Engineer: How does a small protein grip a site that mixes charged side chains, polar groups and exposed loop backbone, when water competes for all of them? The target is an HhH-GPD domain-containing protein from Bacteria candidate phyla, and the binder is an 87-residue minibinder.

Target: MNHQESVLRIAARFEELYGLIPWESHGDPLDILILTILSQNTNDSNRDRAYKSLKARFPSYEAIVRANVNKLAEAIQVGGLHHQKARRIQQVLRVIKAERGTYDLSYLKKLSREQALAELLKHDGVGKKTAGIVLTFSLNKPYFPVDTHITRITRRLRLVKKRQDPHDVMNALVPDHLKYQLHLHLIRHGRETCKARKPLCAMCVINDLCPVPEKGLPKDD

Starting binder: GLNLEKVMSSKLADFVLKFFAYKNNLDADELLDKYDMFAEENSGLSKYDKLKAFMKSMFKLSDDEFDGYAEKLYGYYKNGLDYKDAV

Structure prediction before any mutation:
Amino acid sequence: MNHQESVLRIAARFEELYGLIPWESHGDPLDILILTILSQNTNDSNRDRAYKSLKARFPSYEAIVRANVNKLAEAIQVGGLHHQKARRIQQVLRVIKAERGTYDLSYLKKLSREQALAELLKHDGVGKKTAGIVLTFSLNKPYFPVDTHITRITRRLRLVKKRQDPHDVMNALVPDHLKYQLHLHLIRHGRETCKARKPLCAMCVINDLCPVPEKGLPKDD
Amino acid sequence: GLNLEKVMSSKLADFVLKFFAYKNNLDADELLDKYDMFAEENSGLSKYDKLKAFMKSMFKLSDDEFDGYAEKLYGYYKNGLDYKDAV
Repeated sequence: MNHQESVLRIAARFEELYGLIPWESHGDPLDILILTILSQNTNDSNRDRAYKSLKARFPSYEAIVRANVNKLAEAIQVGGLHHQKARRIQQVLRVIKAERGTYDLSYLKKLSREQALAELLKHDGVGKKTAGIVLTFSLNKPYFPVDTHITRITRRLRLVKKRQDPHDVMNALVPDHLKYQLHLHLIRHGRETCKARKPLCAMCVINDLCPVPEKGLPKDD
Repeated sequence: GLNLEKVMSSKLADFVLKFFAYKNNLDADELLDKYDMFAEENSGLSKYDKLKAFMKSMFKLSDDEFDGYAEKLYGYYKNGLDYKDAV
């Protein structure tokens, strides 16, 4: 079975299990970019708490940029890695203001997917995963964002080899109309079933499509 | 002295990683996932050196800071104590 056929079967199994997820905008592209930076290495609850705190204490992008970076970091502390995240948020906003004259990414809507991706990737600390989330979740420009869960699952499925860039491989394999839904399904699958430690292979709906279902036993020393 | 390189195991590494996830309000499964990928890419390093290199990069720790945490957490781990109590 070729990899594209496998992806289509996997997507169908997850659609049956988790349901259809029609595309909807998750918000303004600059807000989504900031929220995605805050989401790194944290859960959804702590990300949302960090975002609420950020907006409450710094109610405009200009206020965020003008803030003492340590005070900004304190505001987002609940999300973890707060000093790194604070510096990254200020840097991205400063570059956007310098290049566009305003804190606004709406111009990306008029660009091609490839052009919008290139524009986002210019920013330090904005990689393919972060840029892909902005494209797919805010701009309705299908790009398959790959995070740690998706990297793990696609390598376990042997869709992505160790030395391959999972973004390049999976964006080529996943049809555009499935990119949004399959991304969300794979994240859920990674959190609930195909976990990093003690994957629940006995309950995995794609067990028969996976080359390593019996290797889900606990890690030994 | 205590030779942490000799006593480092996959279970002790998990204990250290979970402590740091808890201490820093991070998702433990995501941190473990990143460590597993790092460890596979650095298979030539000892278990201790893999964890040390990863943790120094991730959390901006000096050698002395990491070694201090590792020694404290080994004490908790060896005595069957919860890593959350080491905060």

Analyst: The structures and binding effects are all computed, and none has been tested experimentally. Each trial mutates the best design so far, the reference, and is compared with it. The starting binder has no reliable placement on the target.

Engineer: I'm tempted to drop p.Asp27Glu from the panel. Would that mean missing a better binder?

Analyst: No, it is predicted to bind about the same. This binder loop residue lengthens and keeps its charge, but neither version docks convincingly, so the reference stays.

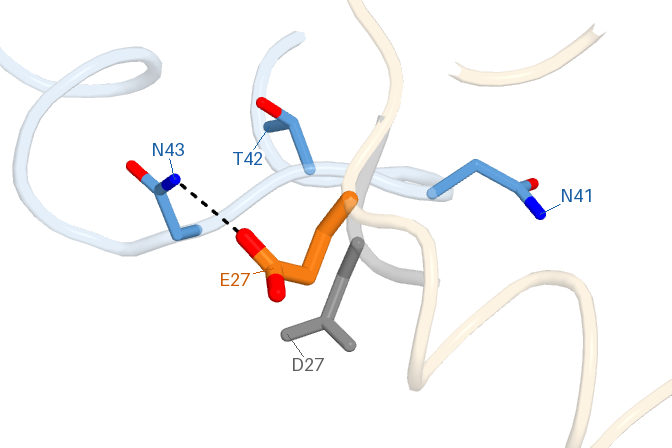
Binder p.Asp27Glu near target Asn41, Thr42 and Asn43, with the old side chain gray, the new one orange and target residues blue. Throughout, dashed lines are the polar contacts of just the one model drawn; the text follows the consensus of the predictions, so the two can differ.

Engineer: Is the interaction likely to be reinforced by p.Met37Pro?

Analyst: No, it is predicted to be undermined. Placement remains uncertain, but proline lacks a backbone amide hydrogen and may disrupt the binder's second helix.

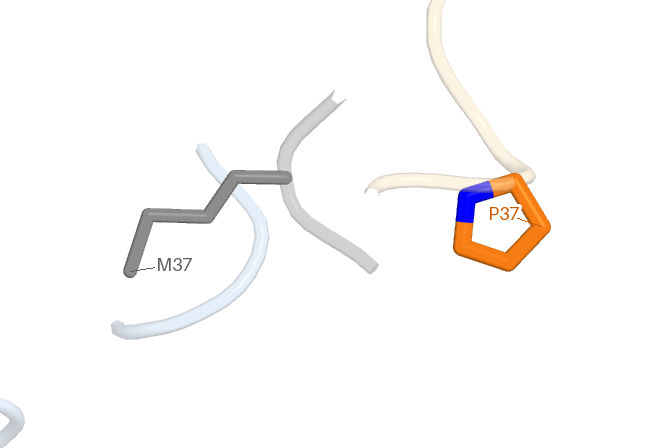
Binder p.Met37Pro, with the old binder laid onto the new pose.

Engineer: Does p.Lys18Glu make this a weaker binder?

Analyst: Far stronger, in fact, by prediction, and it becomes the reference. The binder now has a defined placement, yet its Glu18, in the first helix, makes no consistent target contact. The charge reversal may suit a site rich in arginine and lysine, though that is an inference.

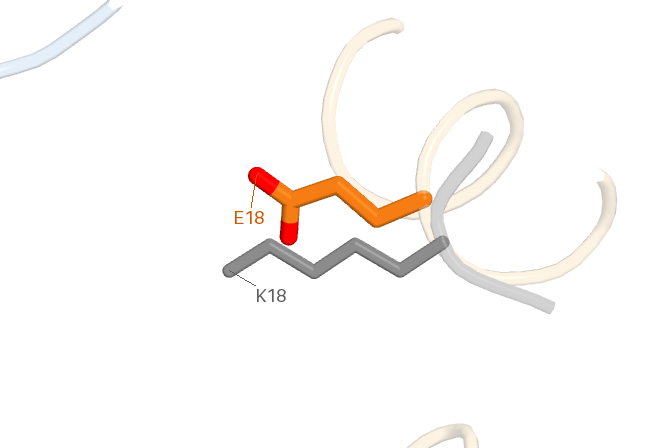
Binder p.Lys18Glu, with no target residue close enough to draw.

Engineer: Does p.Leu32Tyr improve binding, or is it a liability?

Analyst: It improves predicted binding and is carried forward. Both side chains lie against target Ala196 and Arg197 from the second helix, and a flat ring may cover that patch better. Binder Ser10 also gains hydrogen bonding to target Asp221.

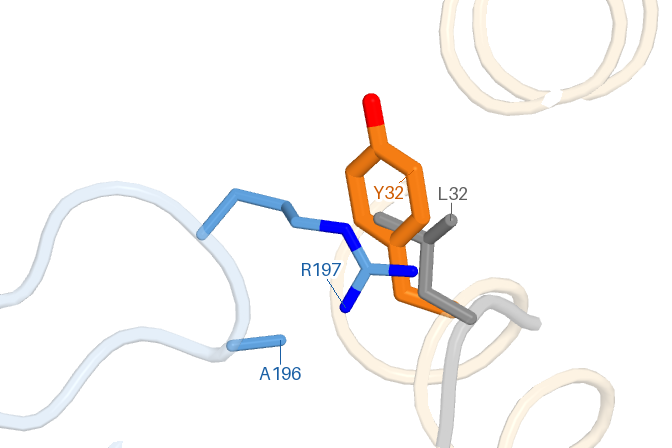
Binder p.Leu32Tyr beside target Ala196 and Arg197.

Engineer: Would I miss a better binder by dropping the combination of p.Asp29Leu, p.Asp33Thr and p.Lys47Arg?

Analyst: No, drop it; predicted binding falls sharply and the docking becomes uncertain. In the reference, binder Asp29 rests on target Lys195 and Ala196, binder Asp33 bonds with target Thr148 and Arg152, and binder Lys47 pairs with target Asp221. Losing the Asp33 salt bridge may matter, but no mutation is isolated.

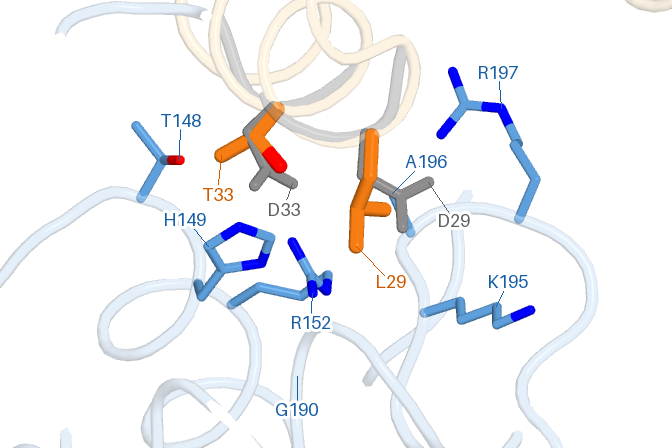
Binder p.Asp33Thr and p.Asp29Leu overlaid on the earlier pose, near target Thr148, Arg152, Lys195 and Ala196.

Engineer: Is p.Tyr32Phe likely to reinforce the interaction?

Analyst: No, the prediction leaves it as is, and tyrosine stays. Phenylalanine covers the same target Ala196 and Arg197, suggesting that the hydroxyl is dispensable.

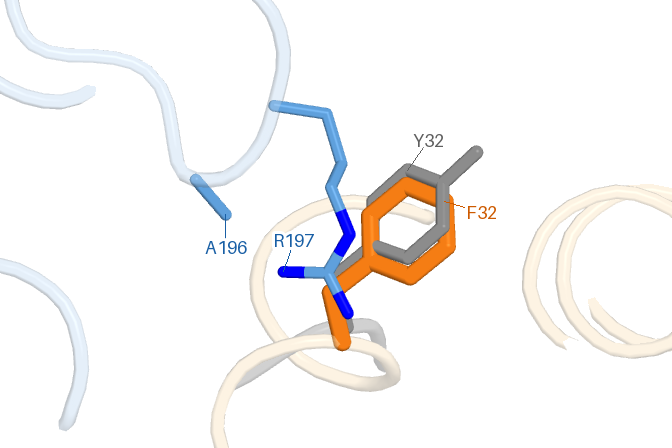
Binder p.Tyr32Phe beside target Ala196 and Arg197.

Engineer: Might you tell me whether p.Tyr32His weakens the binder?

Analyst: Yes, it is predicted to be far weaker. Histidine hydrogen-bonds to target Arg197 but gives up Ala196, and binder Glu30 loses its packing against target His149. A larger, less polar ring seems worth more here than the new bond.

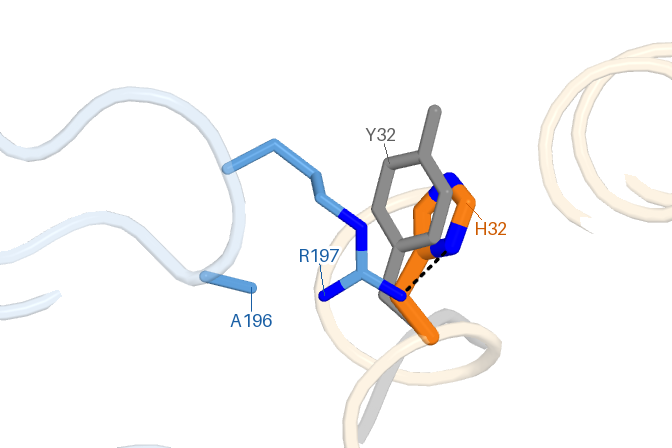
Binder p.Tyr32His beside target Ala196 and Arg197.

Engineer: Together, are p.Leu31Phe, p.Tyr32Arg and p.Glu40Ala an improvement or a liability?

Analyst: A large predicted liability, leaving no dependable placement. In the reference, these second-helix positions respectively graze target Asn41, cover target Ala196 and Arg197, and meet target Lys162. The new arginine could repel Arg197, but the blame cannot be apportioned.

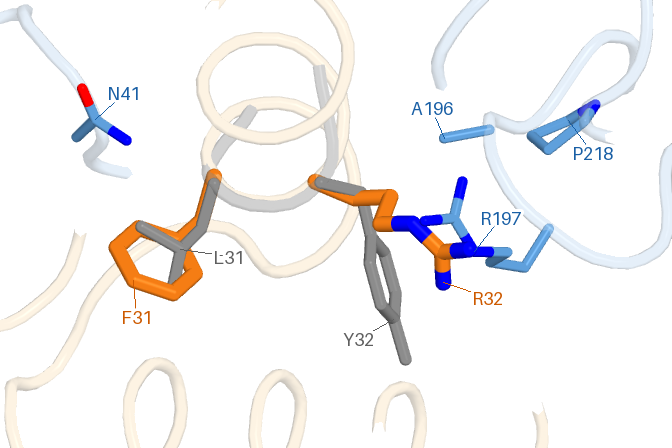
Binder p.Tyr32Arg and p.Leu31Phe overlaid on the earlier pose, near target Asn41, Ala196 and Arg197.

Engineer: I'm inclined to discard p.Leu81Asp. Would I lose a better binder?

Analyst: No, expected binding is about the same. This binder loop position has no lasting target contact with either side chain. Binder Lys60 comes near the like-charged target Arg87, at no evident net cost.

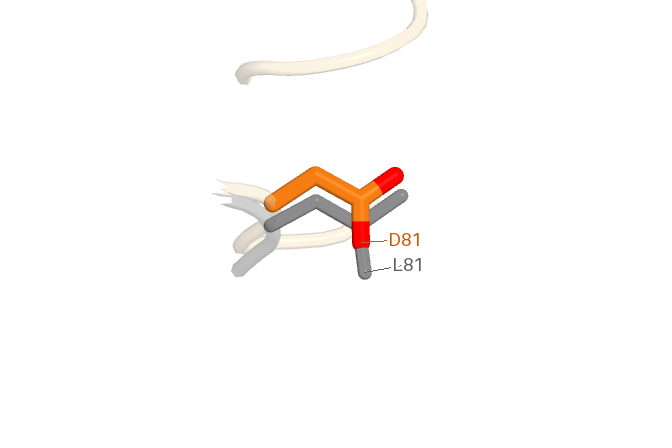
Binder p.Leu81Asp, with no target residue close enough to draw.

Engineer: Is the interaction likely to be strengthened by p.Glu30Tyr?

Analyst: No, it is predicted to stay level, so the reference stands. Binder Glu30 hydrogen-bonds to the target's Asn41 backbone and touches its His149, but sits near its acidic Asp147. Tyrosine removes that repulsion, bonds to target Asn41 and meets Thr148. Binder Asn25 gains a bond to target Thr42 while binder Lys34 loses its bond to Asn41, so the changes may cancel.

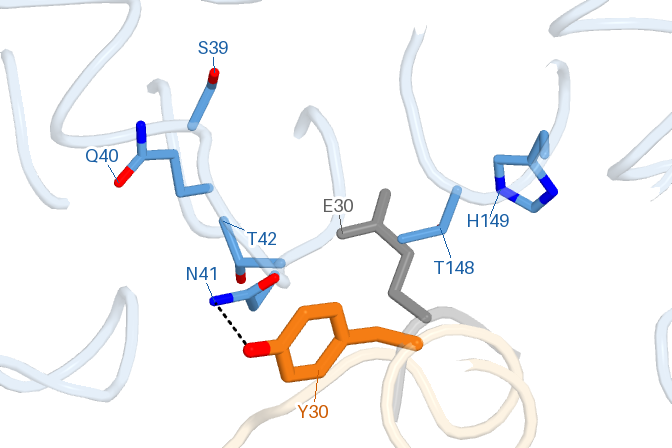
Binder p.Glu30Tyr among target Asn41, Thr42, Thr148 and His149.

Engineer: I was wondering whether p.Asp27Asn makes a weaker binder.

Analyst: Yes, weaker as modelled. Both residues bond backbone to backbone with target Asn41 and lean on Thr42, so the contacts don't explain it. The lost negative charge may matter at longer range.

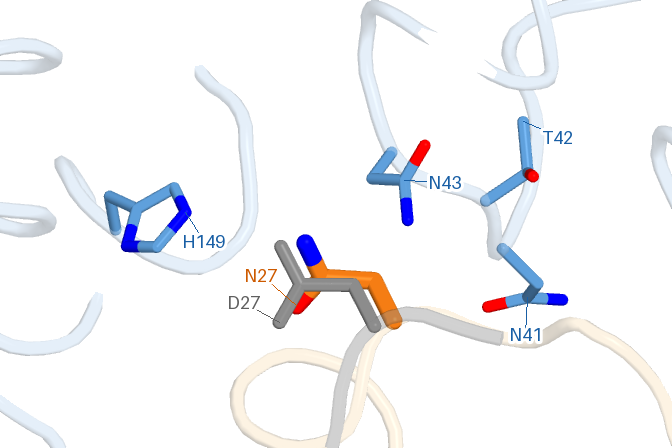
Binder p.Asp27Asn near target Asn41, Thr42 and His149.

Engineer: Does p.Glu40His help binding, or is it a liability?

Analyst: It's a predicted liability. Either second-helix residue touches target Lys162, but a mostly neutral histidine presumably complements lysine less well than an acid does.

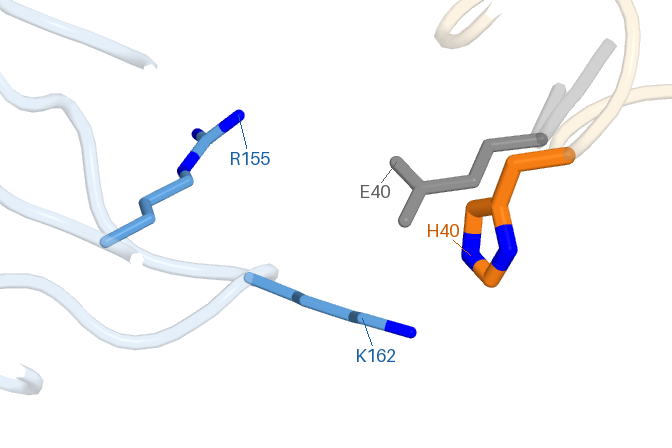
Binder p.Glu40His near target Arg155 and Lys162.

Engineer: If I drop the variant with p.Asp29Tyr, p.Glu40Asp and p.Lys47Tyr, do I miss a better binder?

Analyst: No, computed binding declines steeply, and the binder has no settled position. The original residues meet target Lys195 and Ala196, Lys162, and Asp221, respectively. Added bulk, a shorter acid or the lost salt bridge to Asp221 could each contribute.

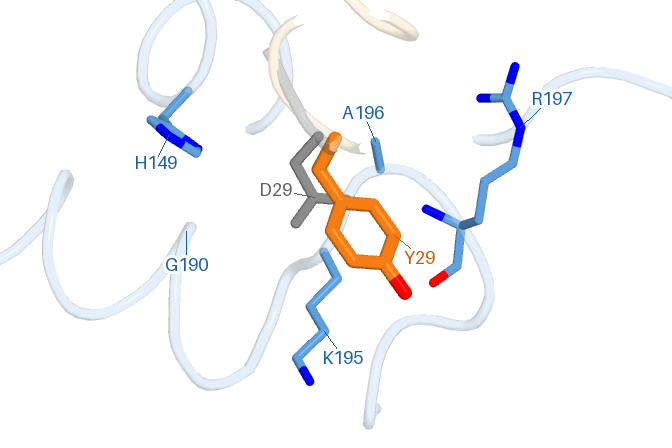
Binder p.Asp29Tyr overlaid on the earlier pose, near target Lys195, Ala196 and Arg197.

Engineer: Is p.Glu40Arg likely to reinforce the interaction?

Analyst: No, it is expected to undermine it severely. Contact with target Lys162 gives way to a positive charge near target Arg155, and binder Glu30 and Lys34 lose some packing. Repulsion would explain why arginine fares worse than histidine here.

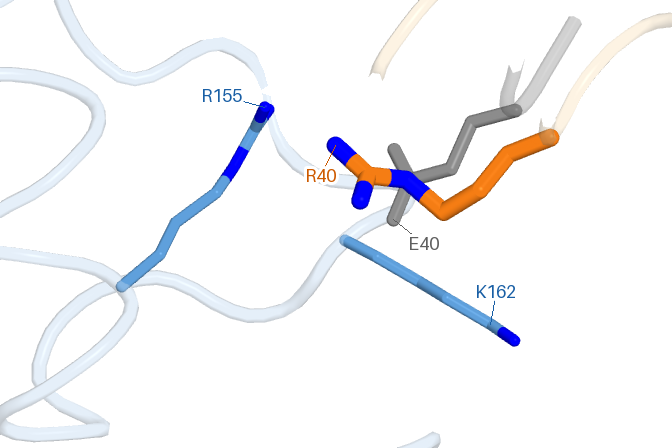
Binder p.Glu40Arg near target Arg155 and Lys162.

Engineer: Could you tell me if p.Asp36Phe weakens binding?

Analyst: Yes, greatly, in the prediction. Binder Asp36, in the second helix, forms a salt bridge with target Arg197, whereas phenylalanine finds no stable partner. Binder Asp33 also loses its hydrogen bond to target Thr148. Binder Glu18 now pairs with Arg197 and binder Met37 gains packing, apparently without compensating.

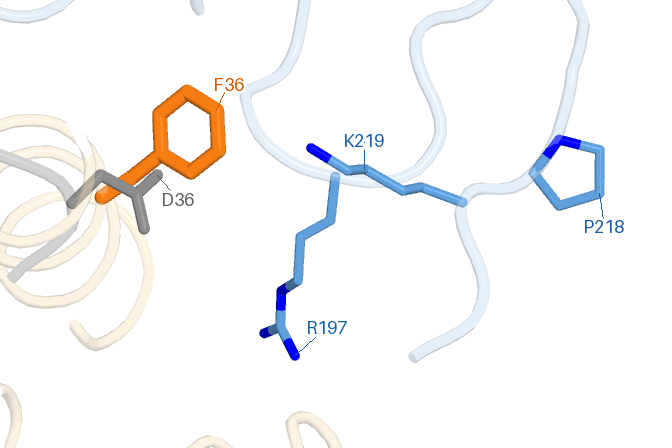
Binder p.Asp36Phe near target Arg197, Pro218 and Lys219.

Engineer: Do p.Asp27Glu, p.Glu30Met and p.Tyr32Phe together improve binding, or are they a liability?

Analyst: They improve predicted binding, and all enter the reference. Binder Glu27 keeps its contacts with target Asn41 and Thr42, adding a hydrogen bond to His149 and a salt bridge to Arg191. Binder Met30 gives up the bond to target Asn41 but still lies against it and His149, with no acid beside target Asp147. Binder Phe32 keeps the ring contacts, and binder Asn25 gains backbone bonds to target Thr42 and Asn46.

Phe32 alone is neutral, which points toward the other mutations without separating them. Glu27 alone is neutral too, but in the starting binder, which lacks a clear placement.

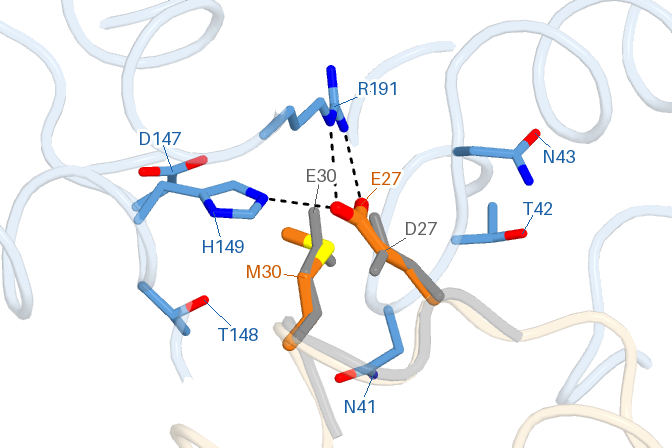
Binder p.Glu30Met and p.Asp27Glu among target Asn41, Thr42, Asp147, His149 and Arg191.

Engineer: I'm tempted to leave out p.Lys34Leu. Would I miss a better binder?

Analyst: No, predicted binding declines. From the second helix, binder Lys34 hydrogen-bonds to target Asn41 and lies along Thr148. Leucine, shorter and nonpolar, only brushes them. Binder Asn25, Met58 and Phe59 also lose contacts, suggesting a wider loosening.

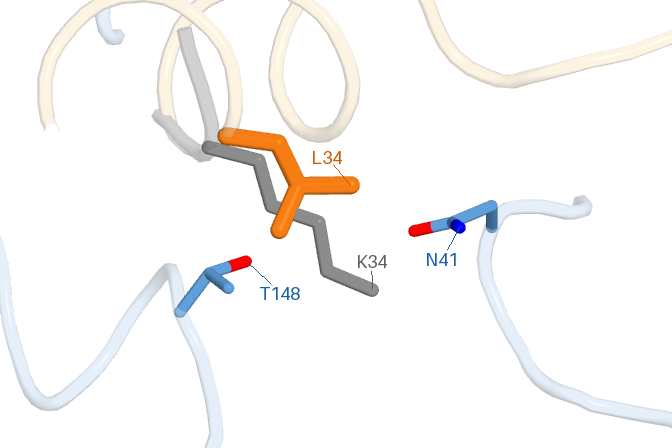
Binder p.Lys34Leu beside target Asn41 and Thr148.

Engineer: Is p.Met37Leu an improvement or a liability?

Analyst: A liability, as computed. Either side chain only skims target Arg155. Binder Glu40 gains a salt bridge to that arginine, but binder Met30 and Lys34 lose packing against target His149 and Thr148, respectively. The branched leucine may shift how the helix sits.

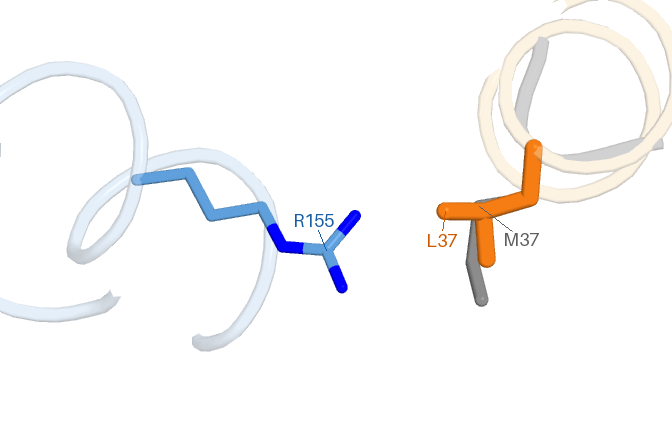
Binder p.Met37Leu near target Arg155.

Engineer: Which design comes out best overall?

Analyst: The one carrying p.Lys18Glu, p.Asp27Glu, p.Glu30Met and p.Leu32Phe. It is predicted to bind far better than the start, with a confidently modelled interface.

Final binder: GLNLEKVMSSKLADFVLEFFAYKNNLEADMLFDKYDMFAEENSGLSKYDKLKAFMKSMFKLSDDEFDGYAEKLYGYYKNGLDYKDAV

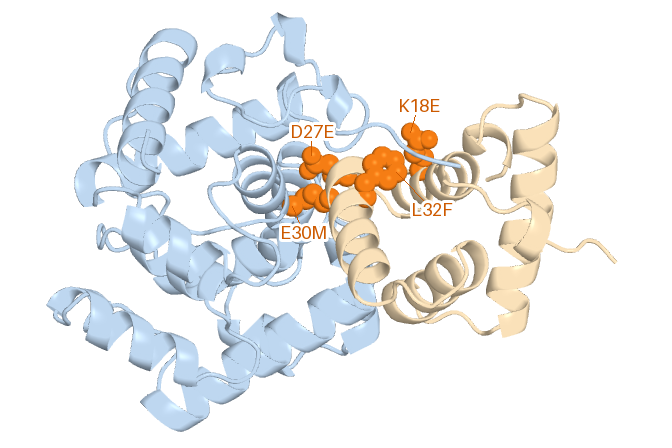
The final complex, with the target pale blue, the binder pale orange and side chains that differ from the start as orange spheres.

Engineer: So what does this target want from a binder?

Analyst: The predictions favor an acidic face along the second helix and the loop before it. Binder Glu27, Asp33, Asp36 and Glu40 pair with target Arg191, Arg152, Arg197 and Lys162, respectively, and binder Asp14 also reaches Arg197. Glutamate at binder position 18 helps without steady contact.

Among those acids, the models favor phenylalanine or tyrosine at binder position 32, over target Ala196 and Arg197, and lysine at 34 to bond with target Asn41. Position 30 accepts an uncharged side chain, and 37 does best with methionine among those tried. Around them, the binder's loop backbone bonds to target Asn41, Thr42 and Asn46, its Leu26 and Phe59 cover target Leu81, and its first helix holds target Asp221.

The predictions argue against neutralizing the acids at binder positions 27, 36 or 40, and especially against arginine at 40. They also disfavor histidine at 32, leucine at 34, and proline or leucine at 37.